# Editing a nanobody against zebrafish ribonuclease-like 3

Target, ribonuclease-like 3 from Danio rerio: QPAEIRRRYEHFLTQHVYGGITEQTCDRVMRQRRITRFPTGNDCKEVNTFIQANGNHVRTVCTGGGTRQTDNRDLYMSNNQFTVITCTLRSGERHPNCRYRGKESSRKIVVACEGEWPTHYEKGVIV

Starting nanobody (VHH): EVQLVESGGGLVQAGGSLRLFCAASGFTFRYYHMAWLRQAPGKRREWVALIDTDGDKSYAKSVKDRFTISRDNAKNTVSLQMNSLKPEDTAIYFCAKMPEGWGESDISWGQGTQVTVSS

Here is the predicted structure of the unmutated complex.
């Protein structure tokens, strides 16, 4: 139970959280973190969003810094906006030949929470 | 539940044009990236075009400058204008809701619409 939640949280961090992400670093970070379309293989993922924050800041969405979105899901929307970098596939089929365009924006984030731990990035919301 | 319904496919001669449409329901459309993918017989499903939540567009190299993706957030539709069609564009075309999550359960697909380009 705690070990599985920890694994899902660490996967979420790898997929979606990096304080050093910039519009120019999508290619490197997508490759270095092995962000792929499927859990196995090297296929380029078509779009992926990174939250430009540390993990503890993102966790606040699950511990009082977010608002529950629906009764039938554990989704929480952050009360505050986060800077995010959306990496969108520009060319290539498989790593290391995946090339991305990065775009910075500010939006509220919607994540799934398992207790105090974000485990899934659902979407960003522009007010 | 998420529903994506593609239409507008058909038979067209090389050099011709088609416009595909996708009607979306069951989710807050404007908050999700949308895409068109295609699958030709005997081949893997491949990415064709993507439009993000801000309306910014990207295209596979093979269709760049010939295809245009667009979205209408008021009508919850995605479209794909396909010009200068070639026989190698023959495929089933799928509209997709592109979630940020991991694995196949994170992508929602329509049933597809057949495009056949004759030489």
């Amino acid at each position: 139970q705690p070990a599985e939640i920890r694994r899902r949280y660490e996967h979420f961090l790898t997929q979606h959280v990096y304080g050093g992400i910039t519009e120019q670093t999508c290619d490197r970070v997508m490759r270095q973190r092995r962000i792929t379309r499927f859990p196995t293989g090297n296929d380029c993922k078509e779009v992926n969003t990174f939250i430009q924050a540390n993990g503890n800041h993102v966790r606040t969405v699950c511990t009082g810094g977010g608002t529950r979105q629906t009764d039938n899901r554990d989704l929480y929307m952050s009360n505050n906006q986060f800077t995010v970098i959306t990496c969108t596939l520009r060319s290539g089929e498989r790593h290391p030949n995946c090339r991305y365009r990065g775009k910075e924006s500010s939006r509220k984030i919607v994540v799934a929470c398992e207790g105090e731990w974000p485990t899934h990035y659902e979407k960003g919301v522009i007010v | 539940e998420v529903q994506l319904v593609e239409s507008g496919g058909g038979l067209v001669q090389a050099g011709g044009s088609l416009r595909l449409f996708c009607a979306a329901s069951g989710f807050t459309f404007r908050y999700y990236h949308m895409a068109w993918l295609r699958q030709a017989p005997g081949k893997r499903r491949e990415w064709v075009a993507l439009i993000d939540t801000d309306g910014d567009k990207s295209y596979a190299k093979s269709v760049k400058d010939r295809f245009t993706i667009s979205r209408d957030n008021a009508k919850n539709t995605v479209s794909l204008q396909m010009n200068s069609l070639k026989p190698e564009d023959t495929a089933i075309y799928f509209c997709a809701k592109m979630p940020e999550g991991w694995g196949e359960s994170d992508i929602s697909w329509g049933q597809g619409t057949q495009v056949t380009v004759s030489s």

The site spans several target strands and neighbouring helix and loop residues. It includes a basic patch (Arg101, Lys103, Arg107), small side chains (Val47, Thr49, Thr86, Thr88) and the acidic Glu122. Numbering is sequential along each chain and follows no antibody scheme.

Every structure and binding outcome here is computed, and none has been measured. Each round makes a swap in the template, the best design so far.

## Round 1: His33Phe

Binder His33, in CDR1, rests against target Val47. Does His33Phe hurt or help binding?

Prediction: It hurts badly, and the template stays.

The variant cannot be placed reliably on the target, so its contacts are unknown. The larger, nonpolar ring may fit poorly here.

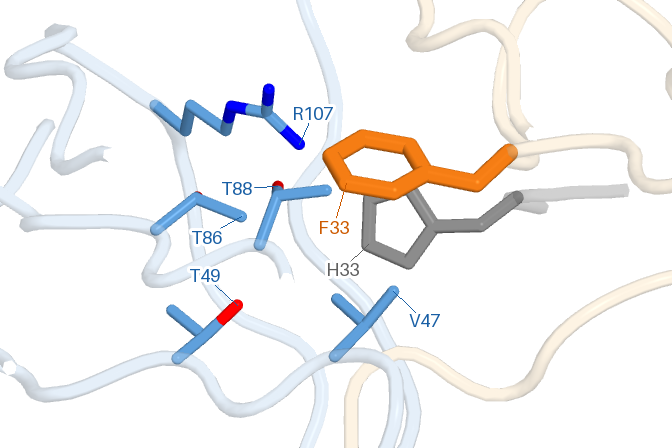
His33Phe, with the old side chain gray, the new one orange, and target residues including Val47, Thr86 and Thr88 blue. Dashes in these pictures mark polar contacts in a single prediction; the text follows the consensus of the predictions, so the two can differ.

## Round 2: Glu100His

Binder Glu100, in CDR3, lies against target Asn48, Thr49 and Tyr121, hydrogen-bonding to Thr49's side chain and backbone. Does Glu100His compromise binding?

Prediction: Yes, binding is compromised, so glutamate stays.

Histidine still bonds to the Thr49 side chain but loses that residue's backbone and the Asn48 contact. A carboxylate probably suits this polar niche better.

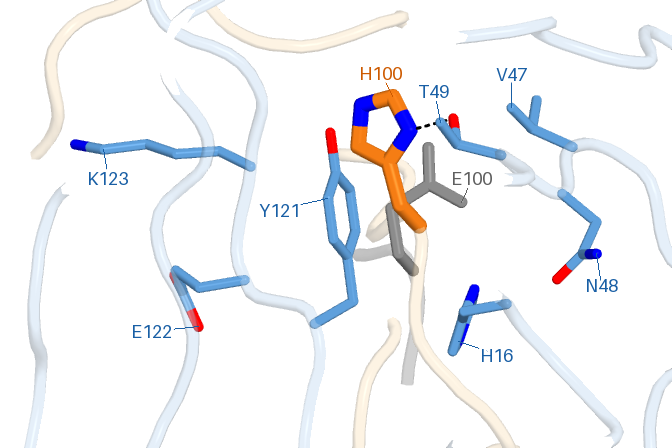
Glu100His beside target Asn48, Thr49 and Tyr121.

## Round 3: Asp56Ser

Binder Asp56, in CDR2, forms salt bridges with target Arg101 and Lys103. How does Asp56Ser affect the thermodynamic favourability of binding?

Prediction: It goes down, and the swap is dropped.

The modelled complex is too uncertain to read. Serine plausibly gives up the charge pairing while offering too little surface to replace it.

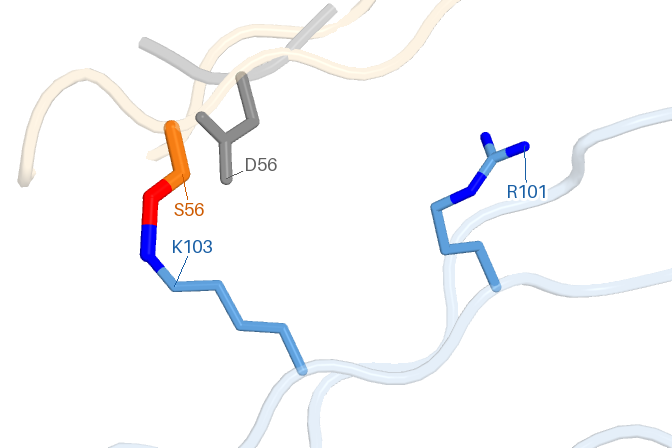
Asp56Ser with target Arg101 and Lys103.

## Round 4: Glu100Leu

Binder Glu100 holds target Thr49 through hydrogen bonds. Where does the Glu100Leu variant land relative to the template?

Prediction: Far below it, so the template is unchanged.

No dependable binding arrangement emerges. Leucine's side chain cannot hydrogen-bond, which may explain why it fares worse than histidine.

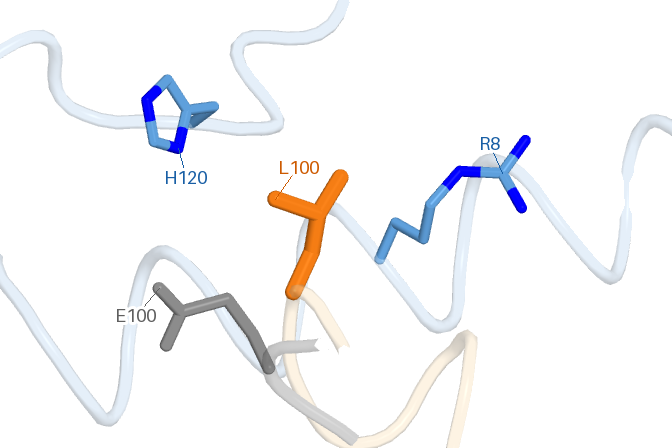
Glu100Leu with target Arg8 and His120, the old binder laid onto the new pose.

## Round 5: Pro99Gly

Binder Pro99, in CDR3, makes no lasting contact with the target. If the binder carried Pro99Gly, would binding get stronger?

Prediction: Yes, much stronger. This variant becomes the template.

Glycine makes no lasting contact either, and a new touch between binder Trp47 and target Arg90 hardly explains the gain. A freer backbone may let neighbouring binder Glu100 settle with less strain.

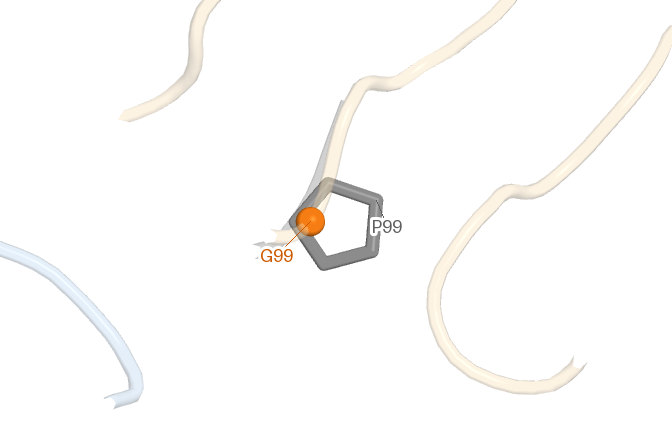
Pro99Gly, with no target residue close enough to draw.

## Round 6: Glu104Asp

Binder Glu104, in CDR3, leans on target Phe38. Does Glu104Asp hurt or help binding?

Prediction: Neither, and the template keeps glutamate.

Aspartate still reaches Phe38 and carries the same charge, so the extra length seems unimportant.

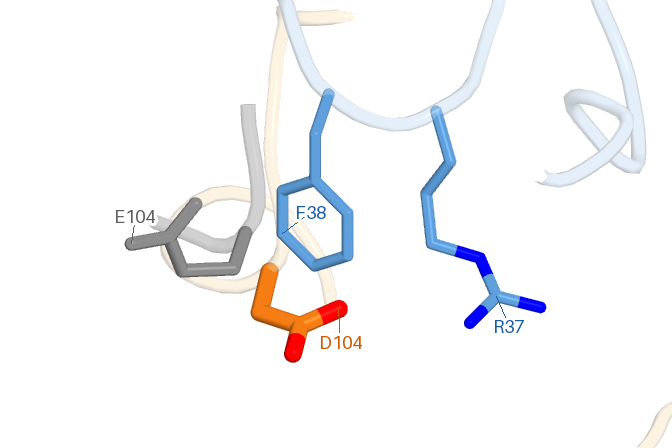
Glu104Asp near target Arg37 and Phe38.

## Round 7: His33Tyr

Binder His33 touches target Val47. Does His33Tyr compromise binding?

Prediction: Yes, it weakens binding and is not kept.

Tyrosine keeps Val47 and reaches target Thr86 and Thr88. However, binder Trp47 loses target Glu46, and binder Leu50 loses target Val47. The bigger ring may push its neighbours off the surface.

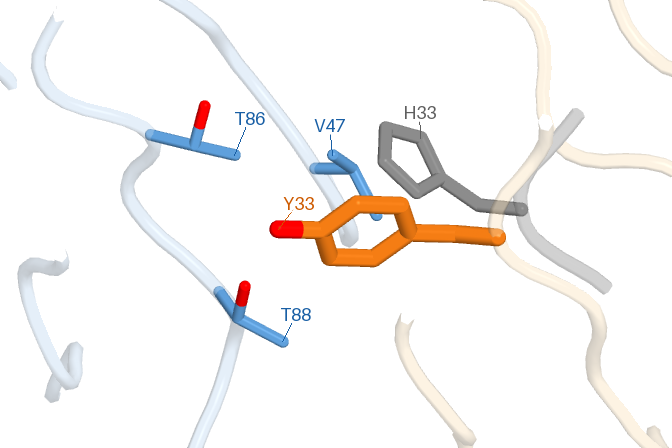
His33Tyr with target Val47, Thr86 and Thr88.

## Round 8: Trp102Phe

Binder Trp102, in CDR3, sits against target His11, Gln15 and Pro39. How does Trp102Phe affect the favourability of binding?

Prediction: It is essentially unaffected, and tryptophan stays.

Phenylalanine retains His11 and Pro39 but loses Gln15. A smaller aromatic ring apparently supplies enough packing.

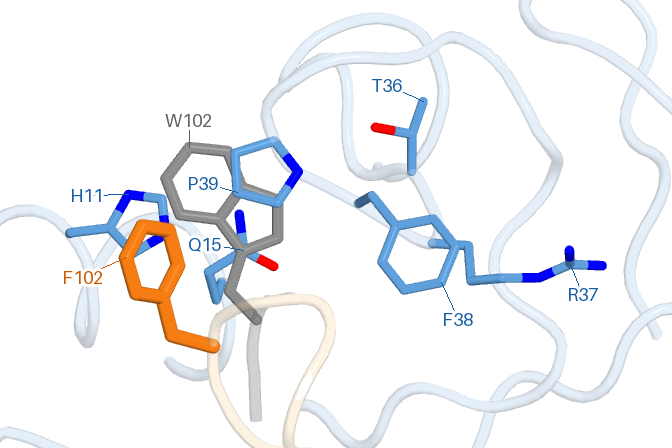
Trp102Phe among target His11, Gln15, Phe38 and Pro39.

## Round 9: Gly101Ser

Binder Gly101, in CDR3, only grazes target Lys45, His120 and Tyr121. Where does Gly101Ser land relative to the template?

Prediction: Far below it, so glycine stays.

Serine gains a hydrogen bond to target His120, while binder Tyr32 and Leu50 lose packing against target Glu122 and Glu46, respectively. The loop may need glycine's small size or unusual backbone angles.

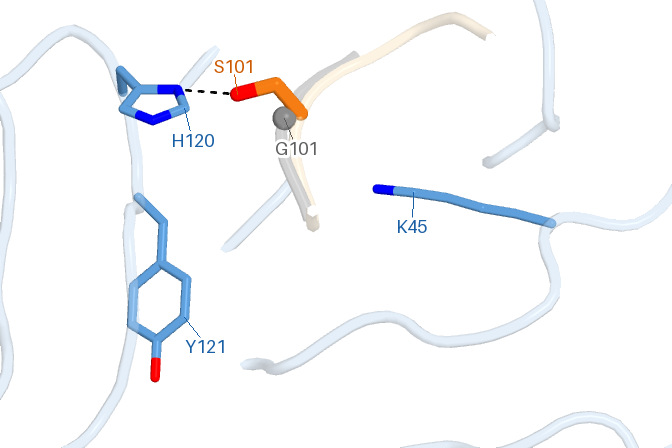
Gly101Ser beside target Lys45, His120 and Tyr121.

## Round 10: Asp54Tyr

Binder Asp54, in CDR2, forms salt bridges with target Lys103 and Arg107. If the binder carried Asp54Tyr, would binding get stronger?

Prediction: Yes, it would. The swap joins Pro99Gly in the template.

Tyrosine lies across target Thr86, Lys103, Ser105 and Arg107, hydrogen-bonding to Ser105 and Arg107. Binder Asp52 also gains a bond to target Thr88. Basic side chains have long hydrocarbon stems, and packing against them probably helps offset the lost charge pairing.

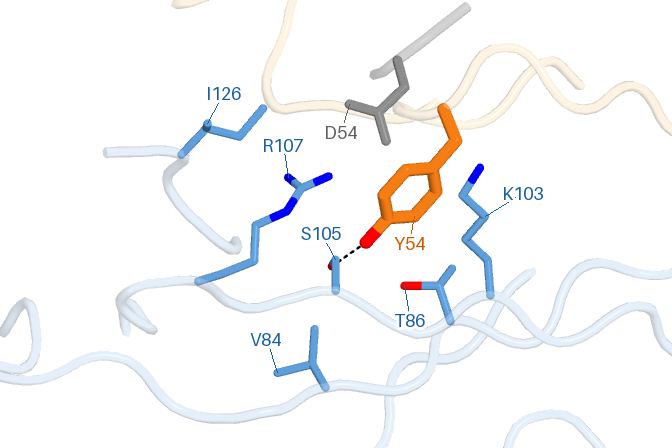
Asp54Tyr with target Thr86, Lys103, Ser105 and Arg107.

## Round 11: His33Tyr

In the updated template, binder His33 still meets target Val47. Does His33Tyr hurt or help binding here?

Prediction: It hurts greatly, and histidine stays.

Tyrosine again adds target Thr86 and Thr88, but binder Tyr31, Tyr32 and Trp47 lose packing against target Val125, Lys123 and Glu46, respectively. Crowding would fit every result at this position.

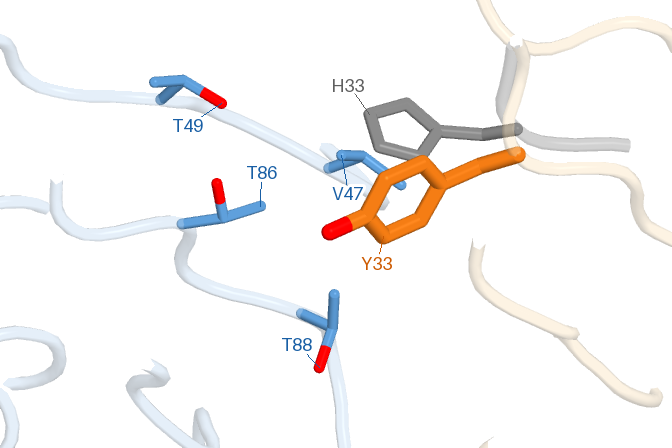
His33Tyr near target Val47, Thr49, Thr86 and Thr88.

## Round 12: Ser58Asp

Binder Ser58, in CDR2, hydrogen-bonds to the backbone of target Leu89. Does Ser58Asp compromise binding?

Prediction: Yes, severely, so serine stays.

Aspartate instead bonds to target Thr88 and forms a salt bridge with target Arg101, while binder Asp52 loses its own bond to Thr88. The new charge pair seemingly cannot repay the disrupted hydrogen bonds.

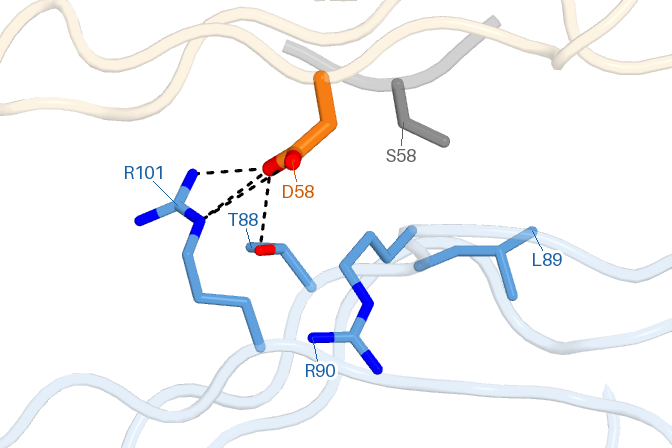
Ser58Asp with target Thr88, Leu89 and Arg101.

## Round 13: Asp56Trp

Binder Asp56 now simply rests against target Arg101. How does Asp56Trp affect the thermodynamic favourability of binding?

Prediction: It goes up, and the swap enters the template.

Tryptophan covers target Thr88 as well as Arg101. Elsewhere, binder Trp102 gains hydrogen bonds to target Gln15 and the Thr36 backbone. A broad ring can apparently replace the acid where a small serine cannot.

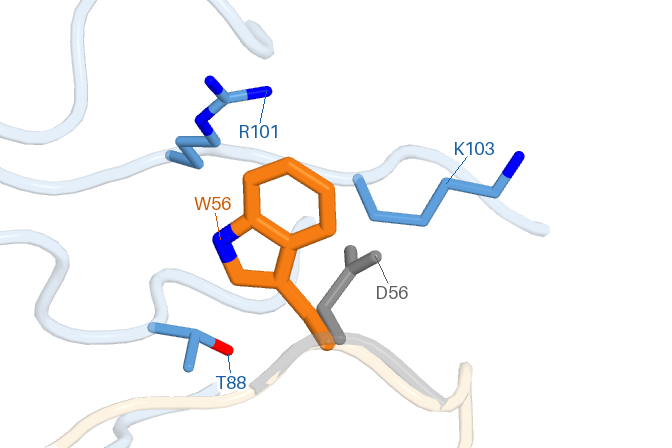
Asp56Trp beside target Thr88, Arg101 and Lys103.

## Round 14: Tyr32Lys

Binder Tyr32, in CDR1, lies along target Glu122 and Lys123 and hydrogen-bonds to Glu122. Where does Tyr32Lys land relative to the template?

Prediction: Far below it, so tyrosine stays.

Lysine forms a salt bridge with Glu122 and bonds to its backbone, but the ring's packing disappears. That packing likely matters more than complementary charge.

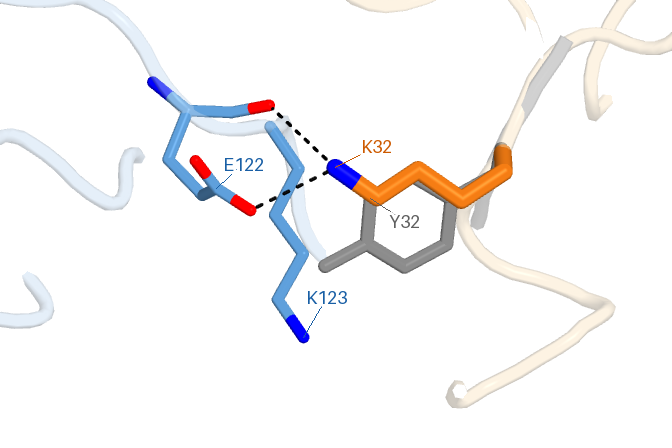
Tyr32Lys with target Glu122 and Lys123.

## Round 15: Tyr54Asp

Binder Tyr54 spans target Thr86, Lys103, Ser105 and Arg107. If the binder carried the reversal Tyr54Asp, would binding get stronger?

Prediction: No, it would stay about the same. The template keeps tyrosine.

Binder Asp54 and Asp52 now form salt bridges with target Arg101, which may compensate for the missing ring. Tyrosine's earlier advantage seems to depend on context, since it fades with binder Trp56 present.

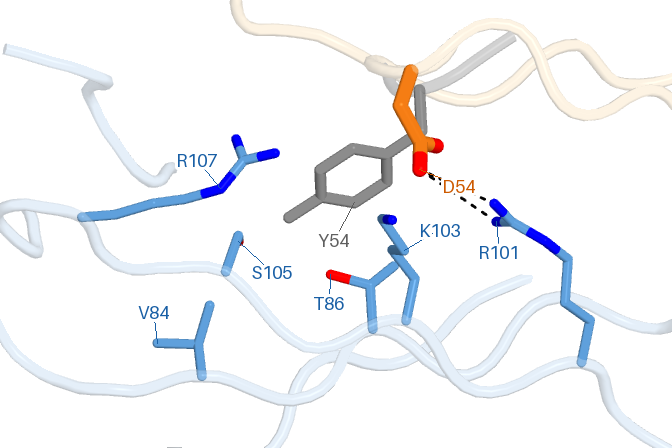
Tyr54Asp near target Arg101, Lys103, Ser105 and Arg107.

## Round 16: Trp102Phe

Binder Trp102 touches target His11, Gln15 and Pro39, and now hydrogen-bonds to Gln15 and the Thr36 backbone. Does Trp102Phe hurt or help binding here?

Prediction: Neither, so the template stands.

Phenylalanine loses those bonds but nestles against target His11, Phe38 and Pro39. Aromatic packing again appears sufficient.

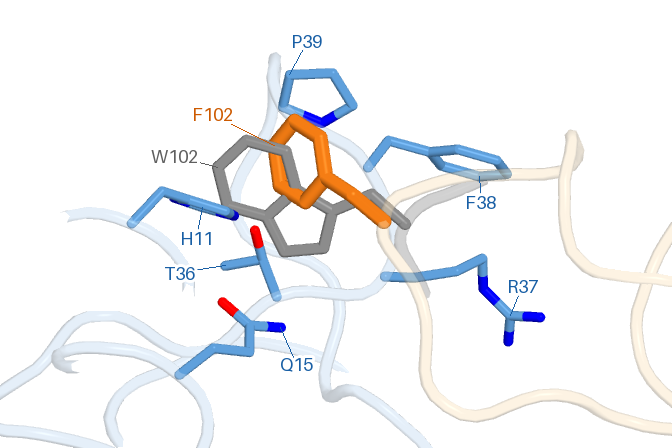
Trp102Phe with target His11, Gln15, Thr36, Phe38 and Pro39.

## The resulting design

The best design carries Asp54Tyr + Asp56Trp + Pro99Gly. It is predicted to bind far better than the starting nanobody, with a confidently modelled interface.

Final sequence: EVQLVESGGGLVQAGGSLRLFCAASGFTFRYYHMAWLRQAPGKRREWVALIDTYGWKSYAKSVKDRFTISRDNAKNTVSLQMNSLKPEDTAIYFCAKMGEGWGESDISWGQGTQVTVSS

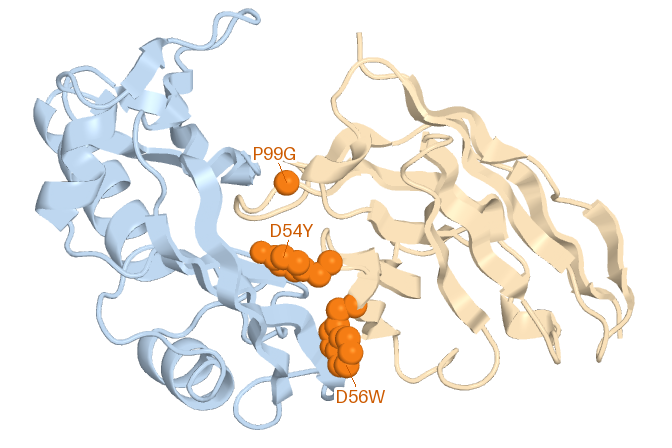
The whole final complex, with the target pale blue, the binder pale orange and the changed side chains as orange spheres.

## What this target wants

In CDR3, the predictions favour glutamate at binder position 100, hydrogen-bonded to target Thr49 and flanked by glycines. Glycine at 99 brings the largest predicted gain despite making no steady contact. Position 102 accepts tryptophan or phenylalanine against target His11 and Pro39, and position 104 accepts either acid.

In CDR2, they favour tryptophan at binder position 56, over target Thr88 and Arg101, and serine at 58, bonded to the target's Leu89 backbone. With that tryptophan present, position 54 can meet the basic patch with tyrosine or aspartate. In CDR1, they favour tyrosine at 32 against target Glu122 and Lys123, and histidine at 33 against target Val47.

The predictions argue against larger rings at binder position 33, lysine at 32, serine at 56 or 101, aspartate at 58, and histidine or leucine at 100. Several of these swaps add a hydrogen bond or salt bridge, so weigh each new contact against what it displaces.